# A minibinder against a Sphingobacterium DUF4783 protein

A tyrosine on a pairing strand is the landmark of this site, offering a binder both a backbone to hydrogen-bond with and a ring to lean on. It belongs to a DUF4783 domain-containing protein from Sphingobacterium, the target for a 75-residue minibinder. All structures and binding effects described here came from computation, and none was measured.

Target sequence: MMLFKPLMMLPLALFMLTDILGNAEQDIYQGLKDGNVKKIAAYFADNVSITLRNETGYYSKFQSEMVLKEFLRNYRALDVKSVPVKNDKQNYRTYEFVTSSSTFRVFVRFDIESDKIRISELRIE

Starting binder: EYLKLMNEFVEKFDKEEKDLPEEEQEKLAKEYIEEFEKNYGKKYPFELKPFKYEDDDGKENIMLLLIKSKKYENQ

Here is the predicted structure of the unmutated complex.
Amino acid sequence: MMLFKPLMMLPLALFMLTDILGNAEQDIYQGLKDGNVKKIAAYFADNVSITLRNETGYYSKFQSEMVLKEFLRNYRALDVKSVPVKNDKQNYRTYEFVTSSSTFRVFVRFDIESDKIRISELRIE
Amino acid sequence: EYLKLMNEFVEKFDKEEKDLPEEEQEKLAKEYIEEFEKNYGKKYPFELKPFKYEDDDGKENIMLLLIKSKKYENQ
Repeated sequence: MMLFKPLMMLPLALFMLTDILGNAEQDIYQGLKDGNVKKIAAYFADNVSITLRNETGYYSKFQSEMVLKEFLRNYRALDVKSVPVKNDKQNYRTYEFVTSSSTFRVFVRFDIESDKIRISELRIE
Repeated sequence: EYLKLMNEFVEKFDKEEKDLPEEEQEKLAKEYIEEFEKNYGKKYPFELKPFKYEDDDGKENIMLLLIKSKKYENQ
């Protein structure tokens, strides 16, 4: 008894969101692995909630890039692992960022901003 | 909302410090931190933290980061 057109519009929107999220997830992975701050920062929203260890702040896109740049200068990846999420449709991703001195848990939350996926929250703990 | 007002205060610093020598940037940062605490820090649980960074030209600059304050979280 599949009667109506809303189903057709919904699957199309899901496909586009999934592709955009998958691309962002891979770019963040590569940015962490390579220490490429620009590749990650391209996804920052105009304002981002950032937590480093136990300090939380609310930064502009430029501030977020500079803070991340300093972090990646101080901590170079030995390994980066994507942590499986229960549902690929979740609007967040988690990574383990392994360095010579510490292993950090990286959490990234996404929002849609003008049909673009953006990072609204970044946590490194 | 008050986050917008505090962020606009921070943006004013960023514009004024860009062409200053490091010593003058540090002096200006201290003045902005003191003014922020007077005007906002007693009302809202936030503070400004100075942060040194290197821009794309290799010049060291200072920015002021808006951080959640642990001292007055109930305010």

That tyrosine was target Y58. In the starting model, the binder's second strand paired with it and with target T56, while binder F51, Y53, M63 and L65 covered the target helix around F62, Q63, M66 and V67. Each design added binder mutations to the baseline, meaning the best design up to that point.

## Design 1

The mutations D to E at position 14, I to K at position 67 and Y to F at position 72 left the score essentially level. Binder K67 formed a salt bridge with target E55, but binder K49 lost its own, suggesting a mere exchange of partners. The longer E14 hydrogen-bonded to target Q63, and position 72 stayed off the interface. The baseline was unchanged.

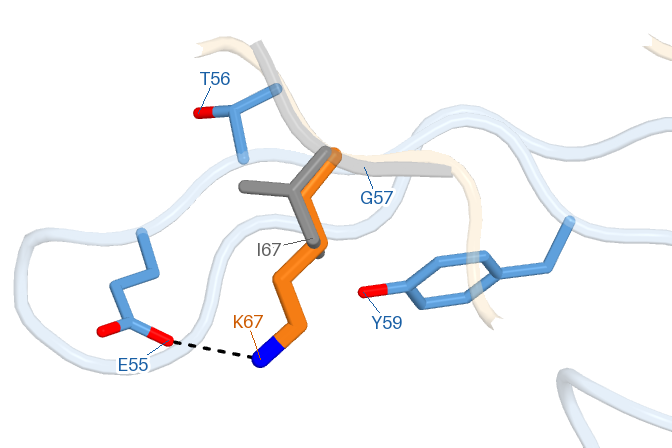
I to K at position 67 beside target E55 and Y59, with the old side chain gray, the new one orange and target residues blue. Here and below, any dashes link polar atoms that lie close in one sampled model; the text goes by what most predictions agree on, which may be fewer bonds.

## Design 2

Combining N to E at position 39, I to K at position 67 and K to R at position 68 was neither favored nor disfavored by the calculation. Binder K67 again took target E55 from K49. R68 kept the backbone bond to target T56 but lost the lysine's packing, and position 39 made no lasting contact. Nothing was kept.

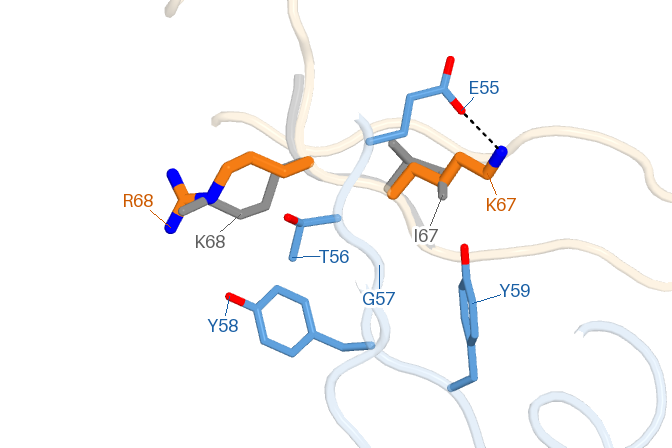
I to K at position 67 and K to R at position 68, with target E55 through Y59.

## Design 3

With I to V at position 62, K to R at position 68 and Y to F at position 72, the design was superior by the score. Binder R68 kept the backbone bond to target T56 and rested against Y58, where lysine had lain against both. Positions 62 and 72 stayed clear of the target, so the contacts did not explain the gain. All three mutations entered the baseline.

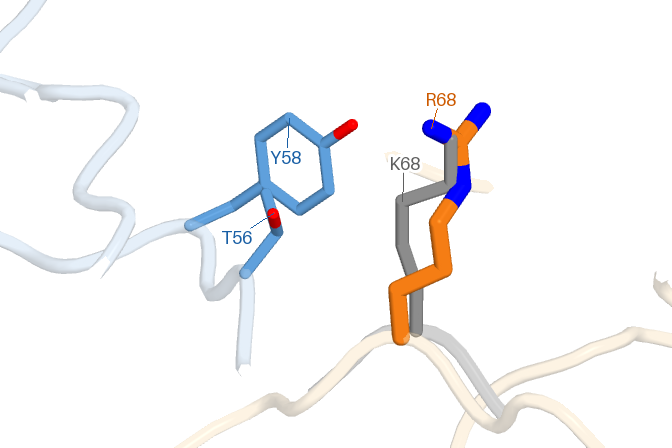
K to R at position 68, next to target T56 and Y58.

## Design 4

The calculation disfavored V to A at position 10, K to R at position 49 and L to I at position 66. The salt bridge from position 49 to target E55 survived, as did the backbone pairing of position 66 with target Y58. Only a glancing contact from binder V10 to target Q63 vanished, leaving the decline without a clear cause. The baseline stood.

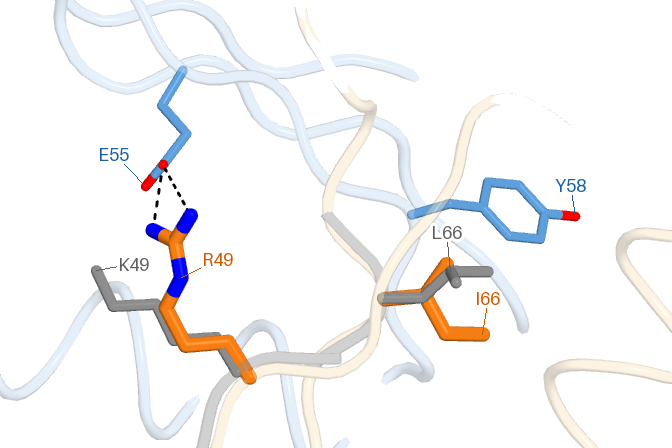
L to I at position 66 and K to R at position 49, with target E55 and Y58.

## Design 5

Together, Y to P at position 2, N to L at position 7 and I to K at position 67 were favored by the calculation. On the binder's first helix, N7 had only grazed target N47 and Y58, whereas L7 packed against Y58, a natural pairing of aliphatic chain and aromatic ring. K67 replaced K49 as the partner of target E55, and P2 stayed out of contact.

Because K67 had appeared in two neutral designs, the leucine was a plausible contributor, though it was not isolated. All three mutations joined the baseline.

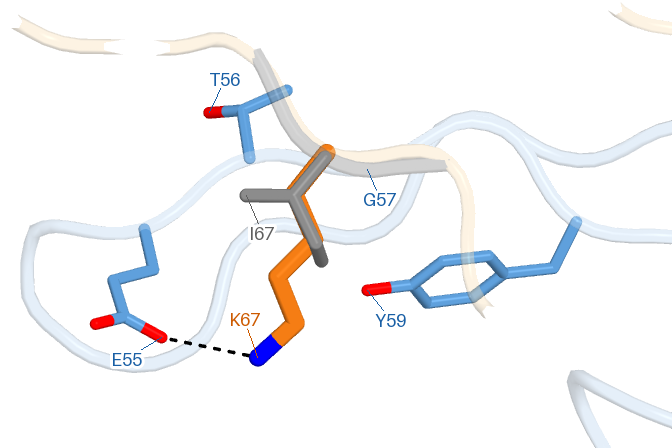
I to K at position 67, facing target E55, T56, G57 and Y59.

## Design 6

Changing F to W at position 46, L to V at position 65 and L to Q at position 66 proved far inferior by the score. The larger W46 spread from target Y58 onto T56 and G57, and Q66 preserved the strand pairing. However, V65 reached only target Y59, where leucine had also met Q63 and V67. A poorer fit there may have contributed, and the design was dropped.

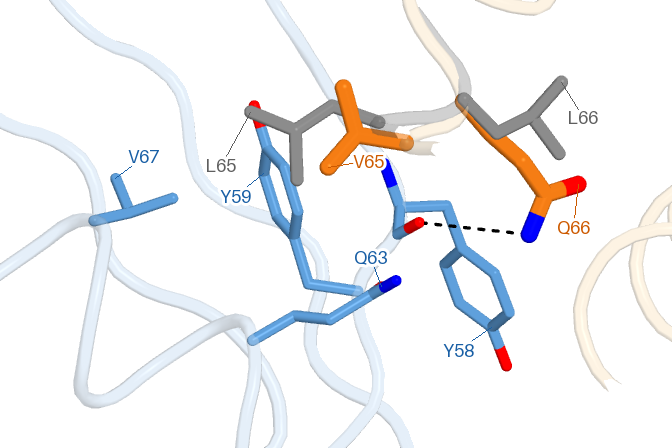
L to V at position 65 and L to Q at position 66, with target Y58, Y59, Q63 and V67.

## Design 7

The set of F to Y at position 51, L to M at position 64 and L to I at position 66 was disfavored. Binder F51 had packed on target M66, V67 and E70, but Y51 only brushed them, perhaps because its hydroxyl suited the largely nonpolar patch poorly. Binder M63 also lost target F62. Both backbone interactions persisted, and new contacts from binder L7 and D14 did not compensate. The baseline remained.

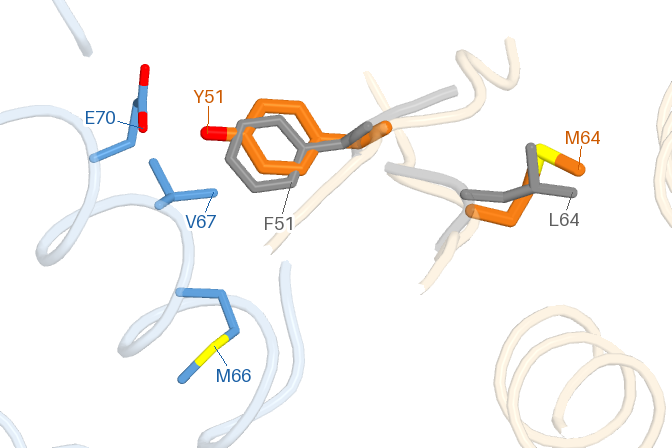
F to Y at position 51 and L to M at position 64, with target M66, V67 and E70.

## Design 8

The calculation strongly disfavored V to H at position 10, K to G at position 67 and K to H at position 70. Binder H10 gained a hydrogen bond to target Q63, H70 remained marginal, and K49 reclaimed target E55 from position 67. With that salt bridge replaced, one possible cost was glycine's flexibility in the pairing strand. None was retained.

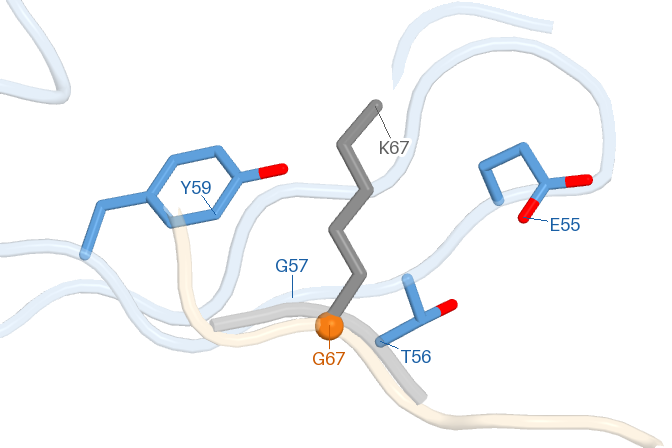
K to G at position 67, opposite target E55, T56, G57 and Y59.

## Design 9

Replacing L with I at position 3, F with L at position 51 and R with Q at position 68 was inferior by the score. I3 and Q68 kept their predecessors' contacts, but L51 retained only a faint touch on target M66, suggesting that leucine could not cover what the ring had. Binder E54 and D56 also lost their bonds to target K69 and K38. The baseline held.

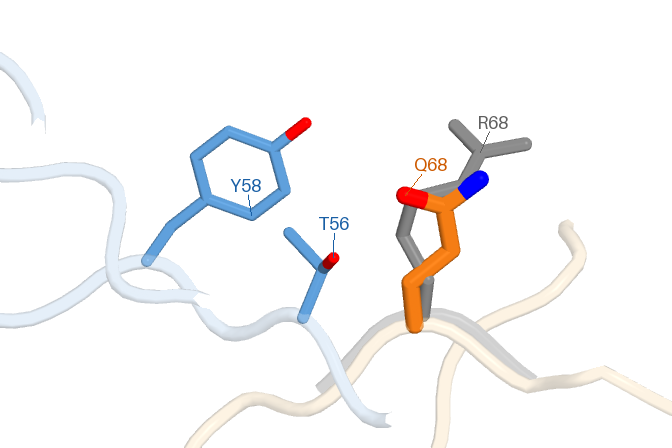
R to Q at position 68, near target T56 and Y58.

## Design 10

A design carrying L to M at position 7, F to L at position 46 and K to L at position 67 was disfavored by the calculation. M7 and L46 still lay against target Y58, and M7 added N47. L67 packed on target E55 and Y59 while binder K49 resumed the salt bridge. No obvious contact loss accounted for the result, and the design was set aside.

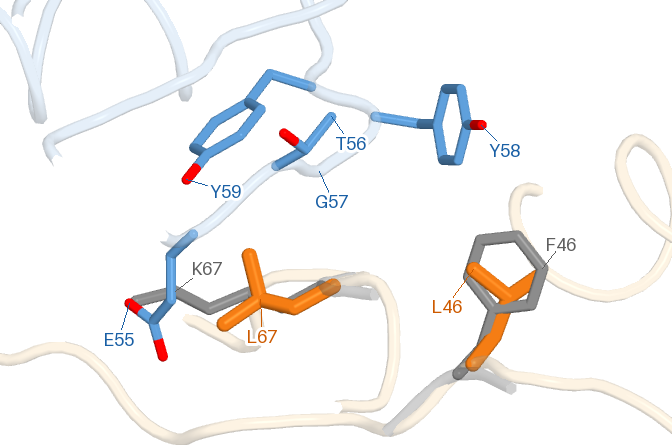
K to L at position 67 and F to L at position 46, with target E55 through Y59.

## Design 11

The mutations F to Y at position 46, L to K at position 64 and L to D at position 65 were heavily disfavored. No reliable complex was predicted, so new contacts could not be read. Binder L65 had sat against target Y59, Q63 and V67, where burying a carboxylate would probably be costly. The baseline was kept.

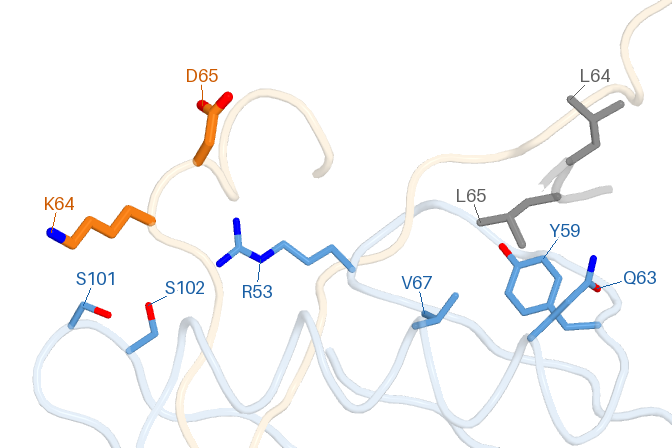
L to D at position 65 and L to K at position 64, laid onto the earlier pose near target Y59, Q63 and V67.

## Design 12

With D to V at position 14, L to K at position 66 and R to H at position 68, the design was far inferior by the score. Its placement on the target was uncertain. Binder L66 and R68 had supplied the backbone pairing to target Y58 and T56, so the new side chains may have unsettled that strand. It was discarded.

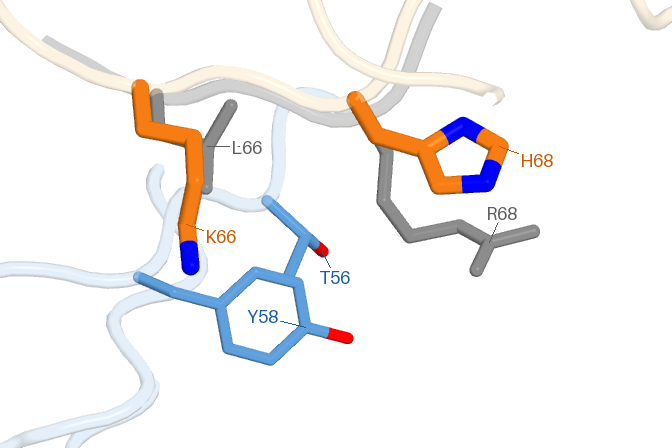
L to K at position 66 and R to H at position 68, with target T56 and Y58.

## Design 13

The calculation disfavored Y to V at position 53, K to R at position 67 and K to S at position 70. R67 kept the bridge to target E55 and added contacts with G57 and Y59. Meanwhile V53 kept target M66 but lost F62, S70 fell out of contact, and binder D56 lost target K38. The missing aromatic packing may have outweighed the additions. The baseline stayed.

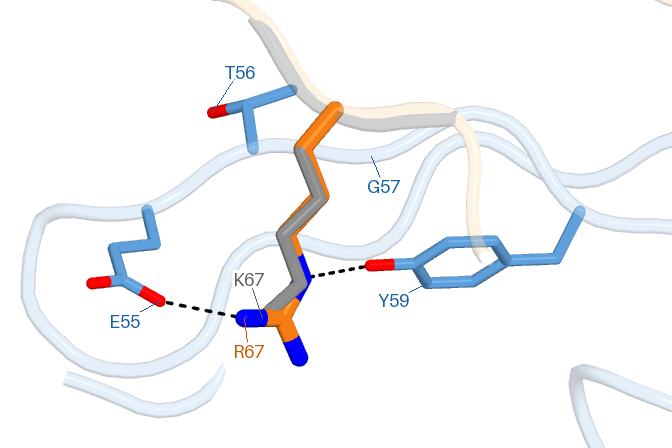
K to R at position 67, against target E55, G57 and Y59.

## Design 14

Mutating L to R at position 3, E to Q at position 54 and K to Q at position 70 scored about even. R3 still packed on target Y58, as arginine's long chain allows. Q54 gave up the backbone bond to target K69, and binder D56 lost target K38, while Q70 bonded to the backbone of target N54. These peripheral changes were either small or offsetting, and none was adopted.

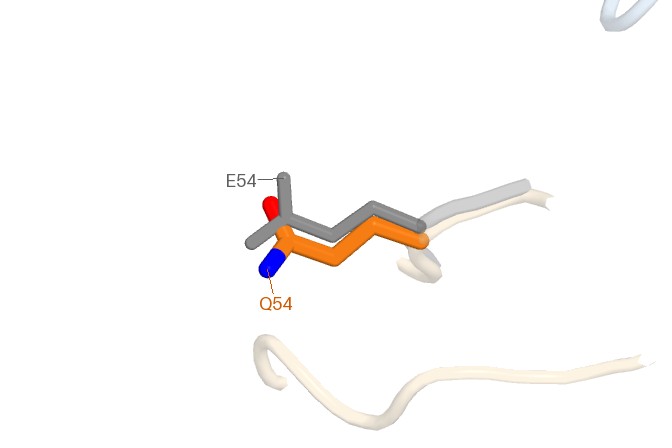
E to Q at position 54, with no target residue close enough to be drawn.

## Design 15

The combination of L to E at position 7, M to P at position 63 and L to F at position 65 was sharply disfavored, with no dependable binding mode. The original residues had packed on target Y58, Y59 and the helix. Proline removes a strand's backbone NH, phenylalanine may have crowded the fit, and glutamate is a poor substitute for nonpolar packing. The baseline was unaffected.

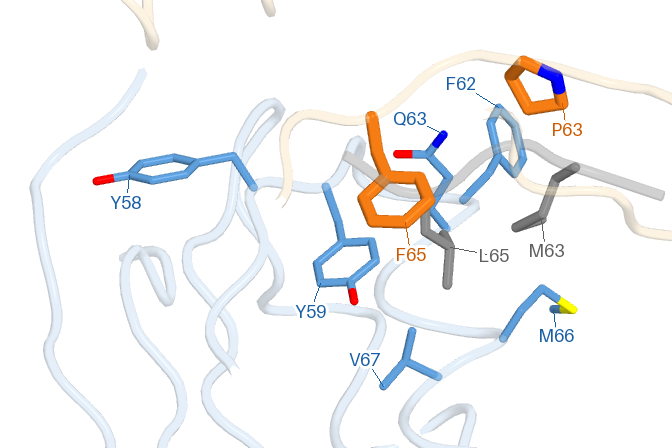
L to F at position 65 and M to P at position 63, with target Y59, F62, Q63, M66 and V67.

## Design 16

Introducing V to F at position 10, Y to M at position 53 and E to D at position 54 was far inferior by the score. The model found no convincing placement. Losing the ring that had covered target F62 and M66 was one candidate cause, and added bulk near target Q63 was another. These mutations were dropped.

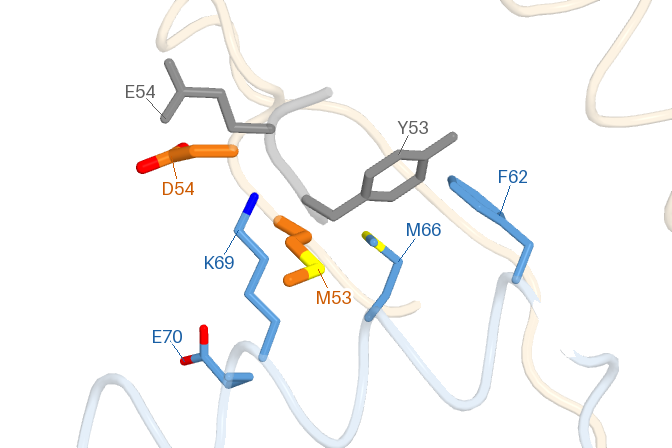
Y to M at position 53 and E to D at position 54, with target F62, M66, K69 and E70.

## Design 17

The calculation was indifferent to E to D at position 54, R to E at position 68 and K to Y at position 70. D54 kept the backbone bond to target K69, and Y70 bonded to the backbone of target N54. E68 preserved the pairing with target T56 and added packing and a hydrogen bond to Y58, suggesting that positive charge was dispensable there. The baseline was not replaced.

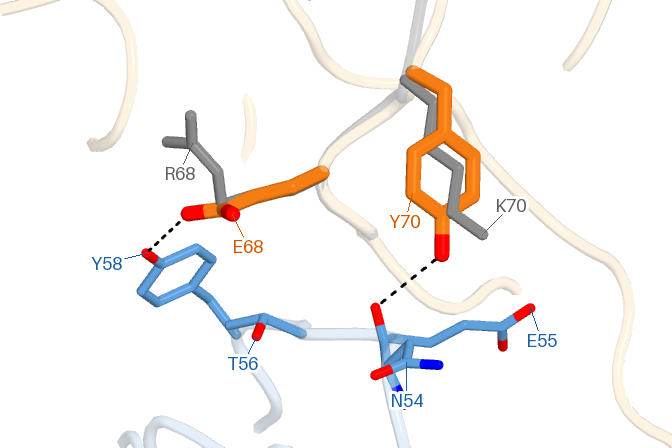
R to E at position 68 and K to Y at position 70, with target N54, E55, T56 and Y58.

## Design 18

The mutations V to I at position 10, L to E at position 66 and R to I at position 68 were strongly disfavored. All three positions kept their contacts, and binder K49 and D56 gained salt bridges to target E55 and K69. Yet binder L7 and F46 both left target Y58. Perhaps L66 had supported that nonpolar cluster, since every design replacing it fared worse. The baseline stood.

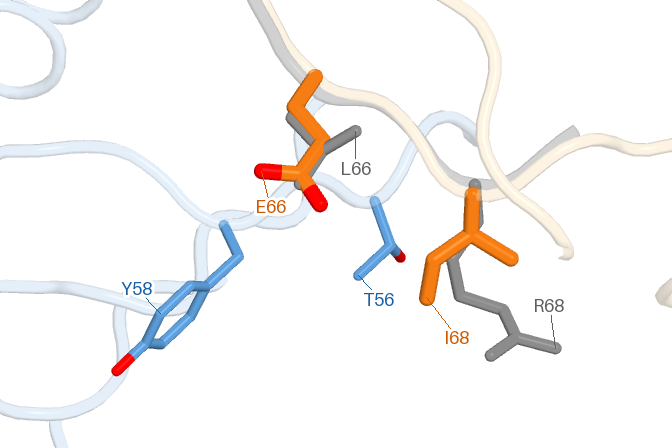
L to E at position 66 and R to I at position 68, beside target T56 and Y58.

## What this target wants

Design 5 was the best overall, far superior to the start by the score and with a confidently predicted interface. It carried P2, L7, V62, K67, R68 and F72.

Final binder: EPLKLMLEFVEKFDKEEKDLPEEEQEKLAKEYIEEFEKNYGKKYPFELKPFKYEDDDGKENVMLLLKRSKKFENQ

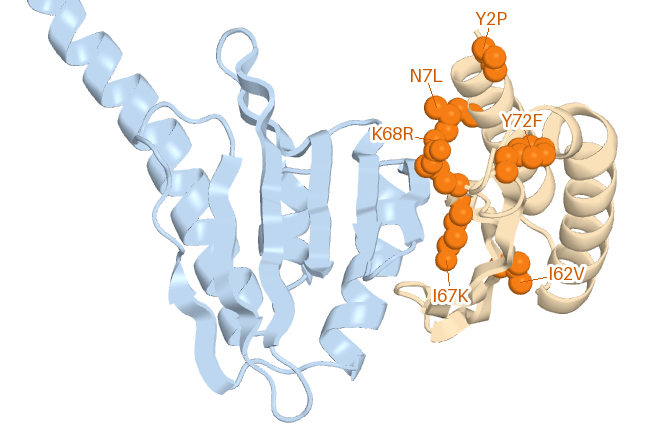
The whole final complex, with the target pale blue, the binder pale orange and side chains that differ from the start as orange spheres.

The predictions favored a binder strand paired through positions 66 and 68 with target Y58 and T56, with binder L3, L7 and F46 gathered around the Y58 ring. On the target helix, they favored aromatic F51 and Y53 alongside flexible, nonpolar M63 and L65. Target E55 was served by a lysine at either position 49 or 67, while positions 3, 54, 68 and 70 tolerated some polar or charged substitutions.

Mutations always came in groups, so individual preferences remain inferences. Still, the predictions argued against replacing binder L65 or L66, altering the rings at positions 51 and 53, or putting glycine or proline in the pairing strand. Extra hydrogen bonds and salt bridges did not rescue predicted binding when the central packing was lost.